# Shaping a nanobody against the phenylalanine-tRNA ligase beta subunit

The surface covered by this nanobody consists of one face of a helix, together with nearby strands and loops, on the phenylalanine-tRNA ligase beta subunit of an Actinomycetota bacterium. All structures and binding effects described here are computed, and none has been measured.

Target sequence: MLPDEFESLCIMVAGADASAAVDLWSQLSAGLSVGAQLSQDNPPAGYHQTRSAQLRRGKVVLGSIGEIDPTVLANFGVVGRVACVEVNLSLLLAETPKPAAAQFVSKYPSSDFDLAFVAPEKVSSSAIQKAIRQAAGNIVVDVALFDVYRGKGVAEDSRSLAFRIRLQASDRTLTETEVAEARAKCIAAAEKNGAVLRS

Starting nanobody: QVQLQESGGGLVQAGGSLRLSCAVSGITISKYNMYWYRQAPGKQRELVAIIIIDGSTMYADSAKGRFTISRDNTKNTVYLQMDNLKPEDTAVYYCNARNIPGDYWGQGTQVTVSS

Folding the sequences together gives this model.
């Protein structure tokens, strides 16, 4: 059985770190009105173990970006770093691109609130932030860590983390009940990750 | 004129945490990929963390699992939360904003981690 054929696009930049690959992907995706998310869960083959990512659309891997593995570069006698963007063009373009849209601005008001948690120093703030971001679905439009406090009222092996959460629906004004439910979900998610709500 | 101003650096004991801030004026950070770099004495500047326009992030191996890049678009500010700091994290940390053709750097903030 013959393997399936597909079209690939590969862009390499000599003397550049992973940021150049990210910049190129941003320009390409904007120009084609397509999207993908970066994932570091499974480092792409032939790339640096951590300064690389897959380009994903759900469970579908569309490509790889980042720095090429230094061992690979050494095998070819290449000195320095090489940034790379590699995409399966057939998969990237398989669906009709959405028309380029203005950056989304909801006509409905947002509901913003702050939550502060005390967490042990060993508990990652990024894990807490991700949990809050995912807690109430797509009405959570932003989660920002804006303050970290160590001092009176906080144990020496812990710190207080303050997050600003923005809720917004694209099609309605959120009710007080919906906001309260989302707030409770955000608190519960943070607490599952080792945080304790501070008033 | 575009200005990136880092703050929040300082002296901290190993195992501690710091939060770096990068206040940006002259551009809207939501239209840029945002980066943190660091440079230790006698070493080349190295990439630490990336946050792209859609909020996806990428971390270097020295940062993954310990550092968090984030942004507050309403304050036009980018953050680097650094947890479980090690003496090896001692460096000047730089904020960088890029889109083609823009490429803007801050002046850096010193982070010193004592053993």

Residues are numbered sequentially along each chain, without an antibody numbering scheme. At the start, binder N33, Y35 and R98 form polar contacts with S19, D23 and S26 of the target helix, while binder Y37 hydrogen-bonds to target D17 and S19. In CDR2, I50, I52, S56 and M58 cover an adjoining target patch made of V22, L38, Q40, R51 and S52. Each variant adds one binder mutation to the working design, the best sequence so far, and is compared with it.

## 1. I53->P

With I53->P in CDR2, predicted affinity rises sharply. Neither isoleucine nor proline holds a steady contact with the target, and the neighbouring binder residue I52 loses its contact with target V22. Proline restricts the backbone and may favor a useful loop shape, although the contacts themselves do not explain the gain. This variant becomes the working design.

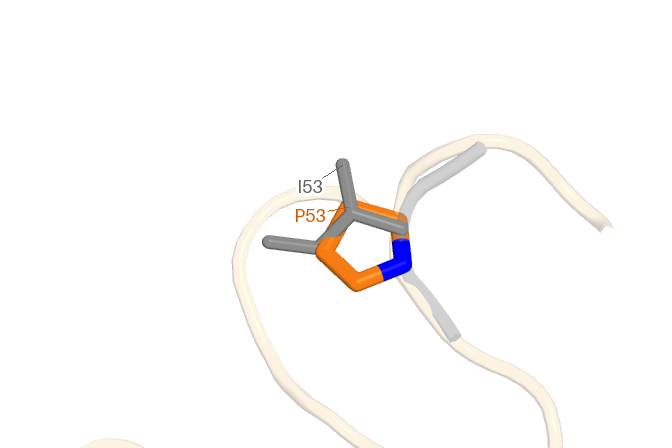
Close-up of I53->P, with the old side chain gray and the new one orange; target residues, blue in these views, are here too distant to be drawn. Dashes in these pictures mark polar contacts in a single prediction; a bond that most other predictions lack is treated as absent in the text.

## 2. N33->Q

The CDR1 mutation N33->Q greatly reduces predicted binding. Asparagine hydrogen-bonds to target D23 and S26. Glutamine keeps both partners and also presses against S26, but the binder shifts on the target. Since the amide group is the same, the extra methylene probably makes the side chain too long for this site. N33 is retained.

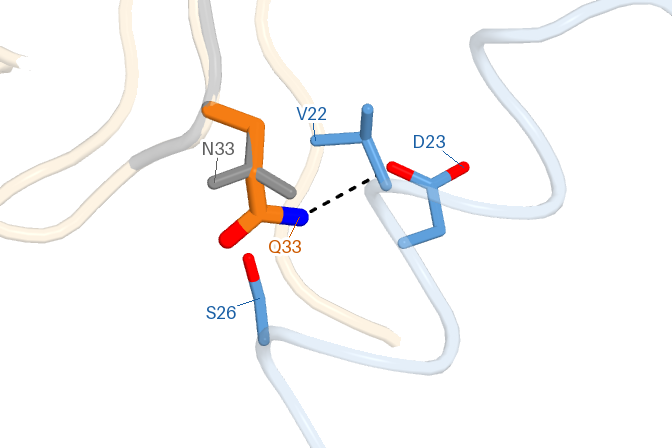
N33->Q beside target V22, D23 and S26, with the old binder laid onto the new pose.

## 3. M58->P

After M58->P in CDR2, the nanobody is far less likely to bind, by the model. Methionine lies against target L38, Q40 and S52, whereas the proline variant cannot be placed reliably. Proline presumably lacks the reach to cover this patch and may also distort the local backbone. The working design keeps M58.

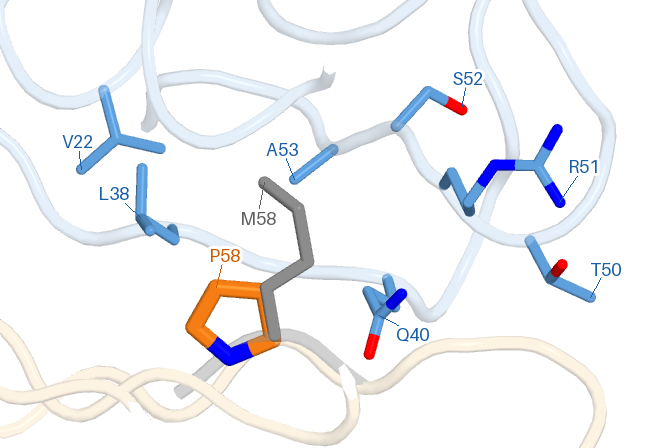
M58->P laid onto the earlier pose, among target residues including L38, Q40, R51 and S52.

## 4. I52->Y

Predicted affinity falls steeply with I52->Y, also in CDR2. Isoleucine makes a nonpolar contact with target L38, and with tyrosine no dependable binding arrangement emerges. A plausible reading is that the aromatic ring is too bulky for the space beside that leucine. The mutation is dropped.

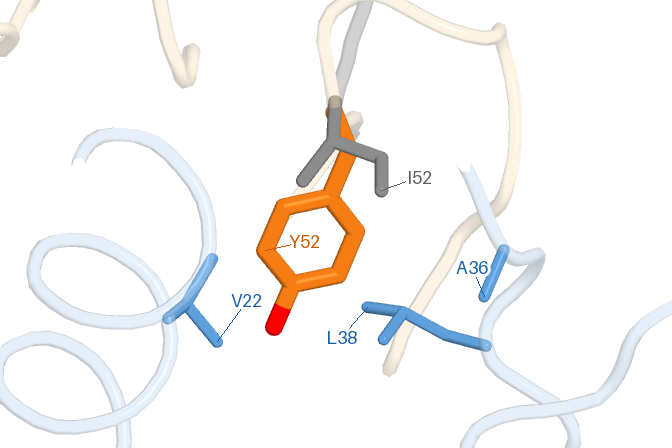
I52->Y superimposed on the earlier pose, with target V22, A36 and L38.

## 5. T28->D

T28->D in CDR1 leaves predicted binding essentially unchanged. Threonine only grazes target Y108, and aspartate has no lasting partner. Elsewhere, binder S17 gains a hydrogen bond to target R150, while binder T68 rests against target S126 and hydrogen-bonds to its backbone. These additions bring no net benefit, and T28 stays.

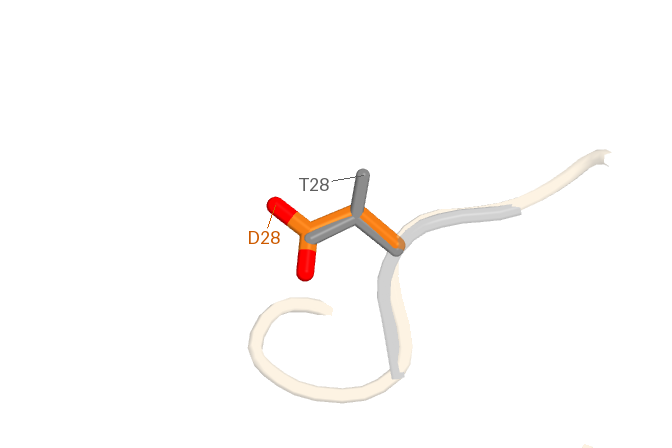
The T28->D site, with no target residue near enough to draw.

## 6. I27->M

The variant carrying I27->M ranks about level with the working design. The binder's placement shifts, but neither side chain engages the target steadily. Exchanging one hydrophobic residue for another seems to matter little at this CDR1 position, and the mutation is not carried forward.

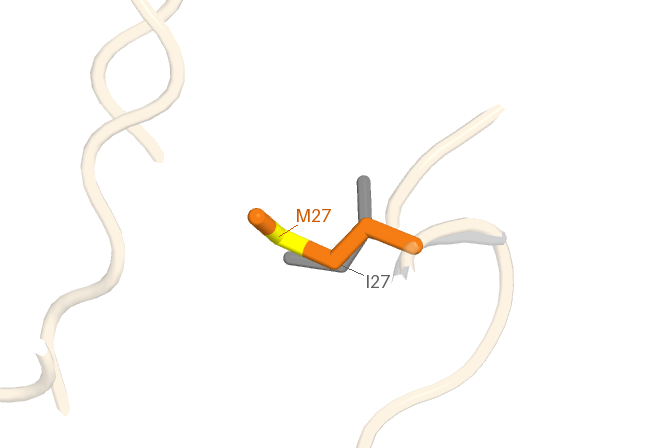
I27->M, with the old binder laid onto the new pose and no target residue in range.

## 7. Y32->L

Predicted affinity hardly moves with Y32->L in CDR1. Tyrosine brushes target D171, while leucine makes no persistent contact. The ring and its hydroxyl therefore appear to contribute little, even though they sit next to binder N33. The working design remains as it is.

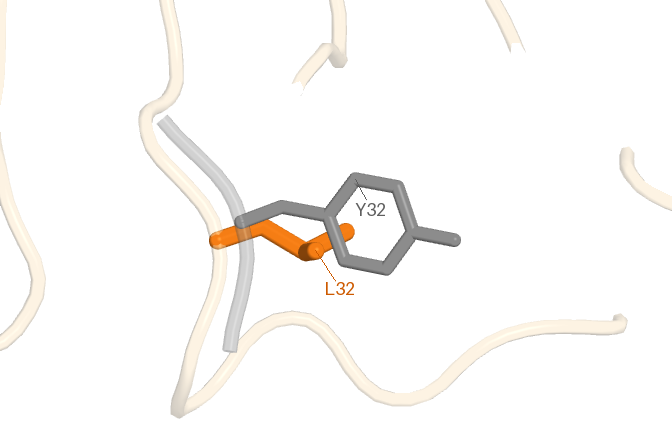
Close-up of Y32->L, with the target too far away to appear.

## 8. T28->V

With T28->V, the nanobody is about as likely to bind as before, by the model. Valine replaces the threonine hydroxyl with a methyl group, and in a shifted pose it meets target F146 instead of skimming target Y108. The nonpolar pairing is chemically reasonable but brings no clear gain, so it is not kept. Together with the aspartate variant, this suggests a tolerant position.

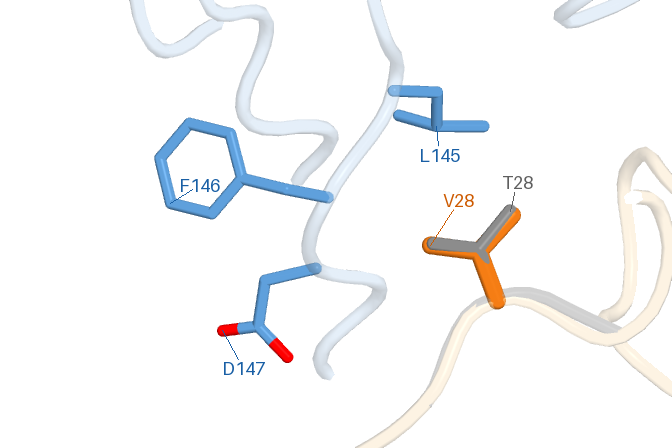
T28->V near target L145, F146 and D147.

## 9. I52->D

I52->D causes a large decrease in predicted affinity. In place of the complex in which isoleucine touches target L38, the model finds no trustworthy arrangement. A carboxylate is probably costly to bury against a leucine. Read alongside the tyrosine variant, this suggests that the position needs both moderate size and nonpolar character, and I52 is retained.

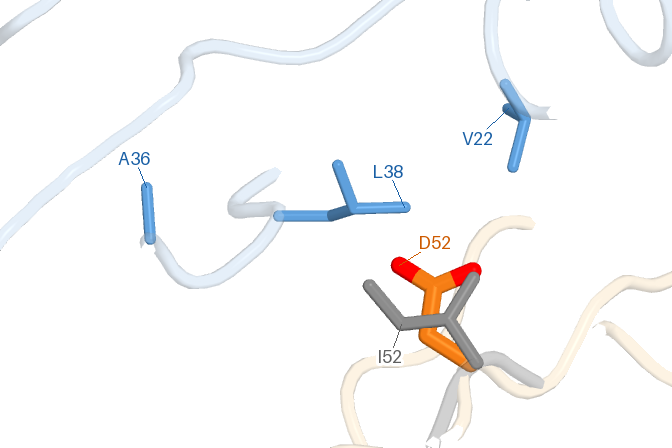
I52->D laid onto the earlier pose, facing target V22, A36 and L38.

## 10. N33->H

The N33->H variant ranks far worse. Asparagine bridges target D23 and S26 by hydrogen bonds, but the histidine complex is too uncertain for its contacts to be read. Histidine, like glutamine, is polar and larger than asparagine, which again points to a limit on size. N33 stays.

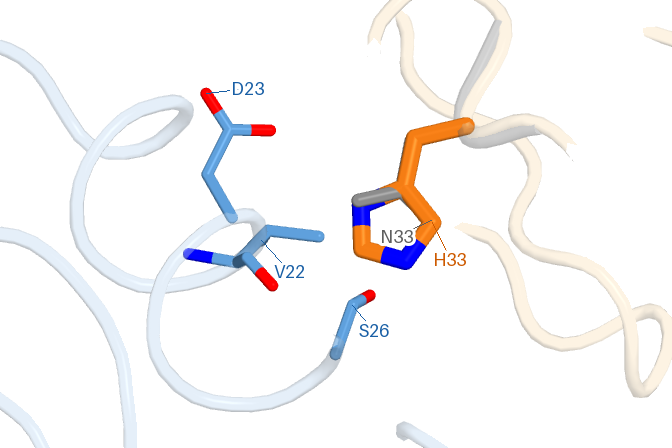
N33->H superimposed on the earlier pose, with target V22, D23 and S26.

## 11. G102->D

Predicted binding is improved by G102->D in CDR3. Neither residue keeps a stable contact with the target, although the binder settles into a different pose. Aspartate is less flexible than glycine and adds a negative charge, so the effect could come through loop shape or longer-range electrostatics; no direct contact accounts for it. D102 joins P53 in the working design.

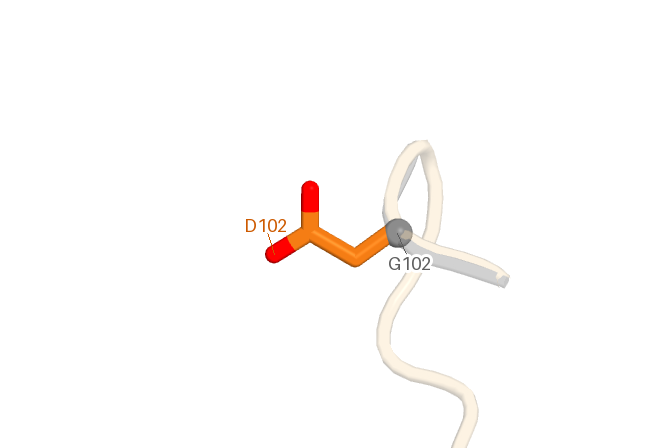
The G102->D site, with no target residue close enough to show.

## 12. S30->N

S30->N in CDR1 has no appreciable effect on predicted affinity. The pose moves, yet serine and asparagine both lack a steady target partner. Either small polar side chain is probably comfortable in solvent here, and the mutation is not adopted.

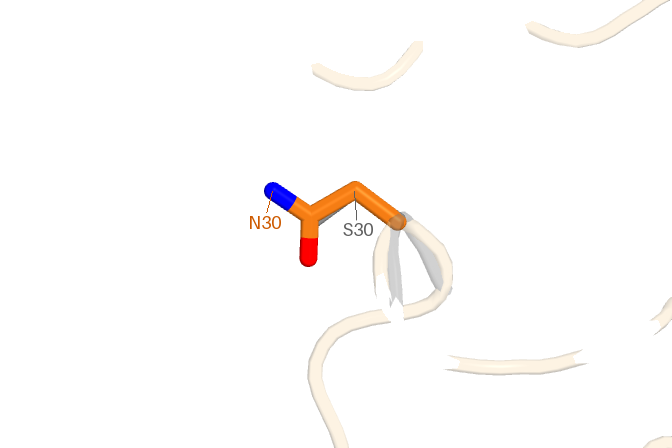
S30->N, with the old binder laid onto the new pose and no target residue nearby.

## 13. Y59->S

Predicted affinity increases with Y59->S in CDR2. Both residues hydrogen-bond to target Q40 through their backbone, so that link survives removal of the ring. The pose shifts, however: binder L47 now touches target A18, and the backbone of binder A60 hydrogen-bonds to target T50. In exchange, binder D61 loses its backbone hydrogen bond and packing with T50, and binder K64 loses its hydrogen bond to the target Q40 backbone.

The smaller side chain may let the framework seat more favorably, though no single new contact can be credited. S59 is carried forward with P53 and D102.

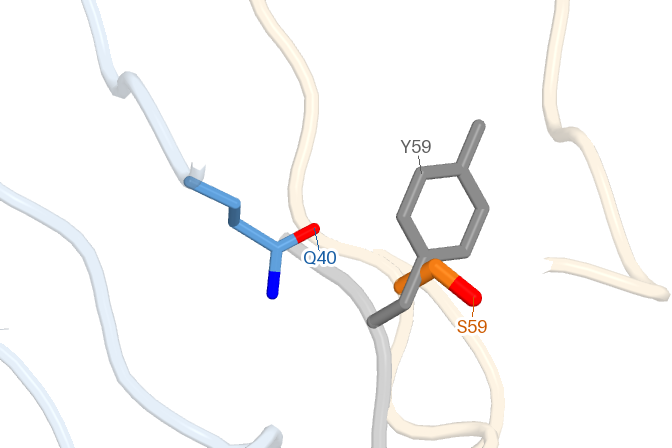
Y59->S next to target Q40.

## 14. M58->Y

M58->Y makes the nanobody much less likely to bind, by the model. In the current working design, methionine fits against target Q40, R51 and S52, while the tyrosine variant has no well-defined placement. Tyrosine and proline both put a ring where there was a flexible, unbranched chain, so the ability to follow this surface may be what matters. M58 is kept.

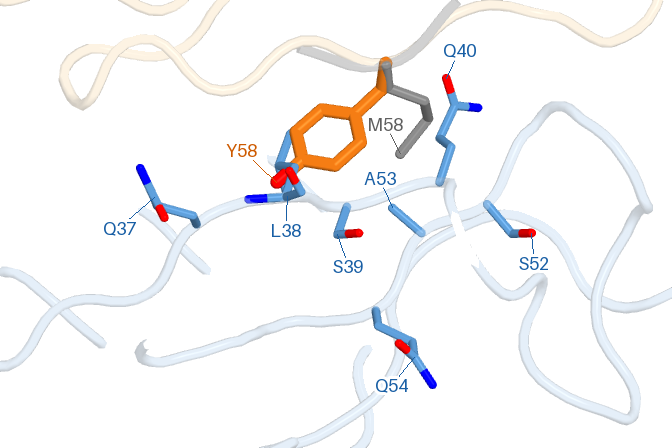
M58->Y laid onto the earlier pose, with target residues including L38, Q40, S52 and A53.

## 15. N33->H

Made in a working design that now includes D102 and S59, N33->H reduces predicted binding. This time the contacts can be read: histidine preserves the hydrogen bonds that asparagine makes to target D23 and S26, and also leans on target V22. The penalty is smaller than before, but N33 again stays. As with glutamine, keeping the same partners seems insufficient when a larger side chain has to fit between binder and helix.

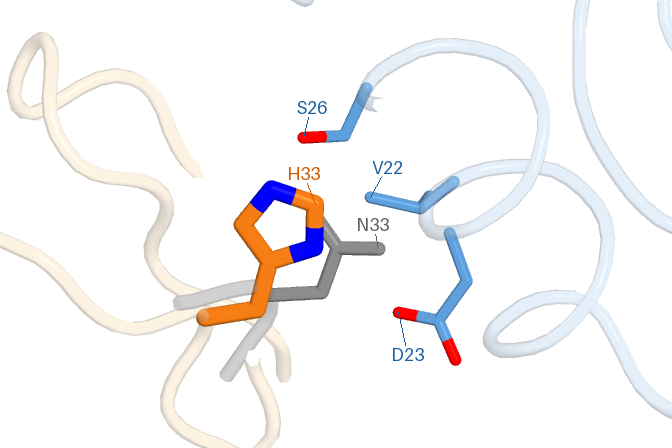
N33->H alongside target V22, D23 and S26.

## 16. P101->F

With P101->F in CDR3, predicted affinity falls markedly. Proline has no sustained target contact, and the phenylalanine variant yields no reliable complex, so the contacts offer no explanation. Proline may support the loop shape that presents binder R98 and I100 to the target helix. The mutation is set aside.

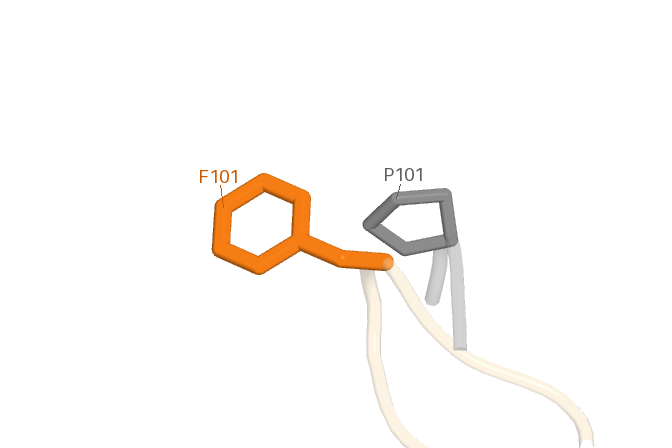
P101->F laid onto the earlier pose, with no target residue within drawing range.

## 17. Y35->I

Predicted binding is strongly reduced by Y35->I in CDR1. Tyrosine rests against target S19 and hydrogen-bonds to target D23, whereas the position of the isoleucine variant on the target is uncertain. Isoleucine is shorter and has no hydroxyl, so it cannot supply that hydrogen bond and probably fills the space less well. Y35 is retained.

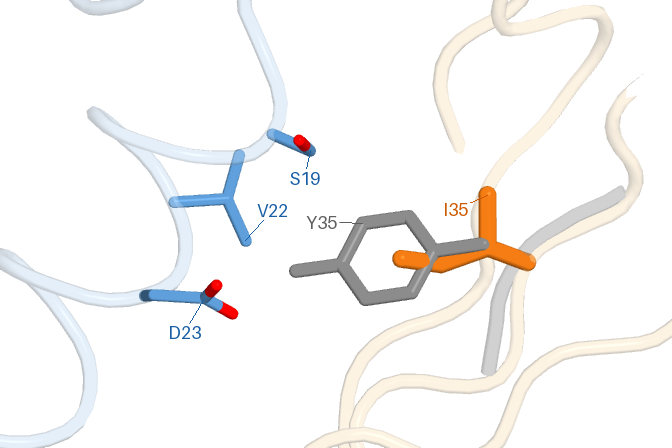
Y35->I superimposed on the earlier pose, with target S19, V22 and D23.

## The final design and what the target favors

The best design combines I53->P/Y59->S/G102->D. It ranks far better than the starting nanobody, and its interface is predicted with confidence.

Final sequence: QVQLQESGGGLVQAGGSLRLSCAVSGITISKYNMYWYRQAPGKQRELVAIIIPDGSTMSADSAKGRFTISRDNTKNTVYLQMDNLKPEDTAVYYCNARNIPDDYWGQGTQVTVSS

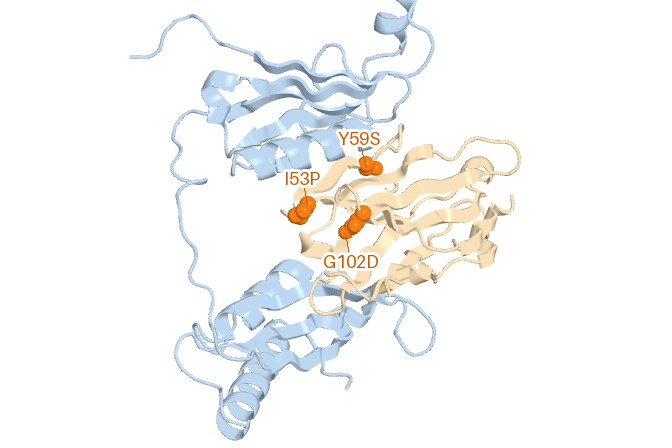
The whole final complex, with the target pale blue, the binder pale orange and side chains that differ from the start as orange spheres.

Against the target helix, the predictions favor closely fitted polar groups: a short amide at binder position 33 for target D23 and S26, and tyrosine at 35 for target S19 and D23. Binder R98 adds a salt bridge to target D23, and binder Y37 hydrogen-bonds to target D17 and S19, although no variant tests either residue.

On the adjoining patch, they favor a compact hydrophobic residue at binder position 52 against target L38, and flexible methionine at 58 across target Q40, R51 and S52. Binder position 59 uses its backbone to reach Q40, and serine ranks above tyrosine there. Away from direct contact, prolines at binder positions 53 and 101 and aspartate at 102 are preferred, possibly for their influence on loop shape, while the mutations at 27, 28, 30 and 32 make little difference.

By these predictions, a binder should avoid larger side chains at 33, loss of the tyrosine at 35, bulk or negative charge at 52, proline or tyrosine at 58, and phenylalanine at 101.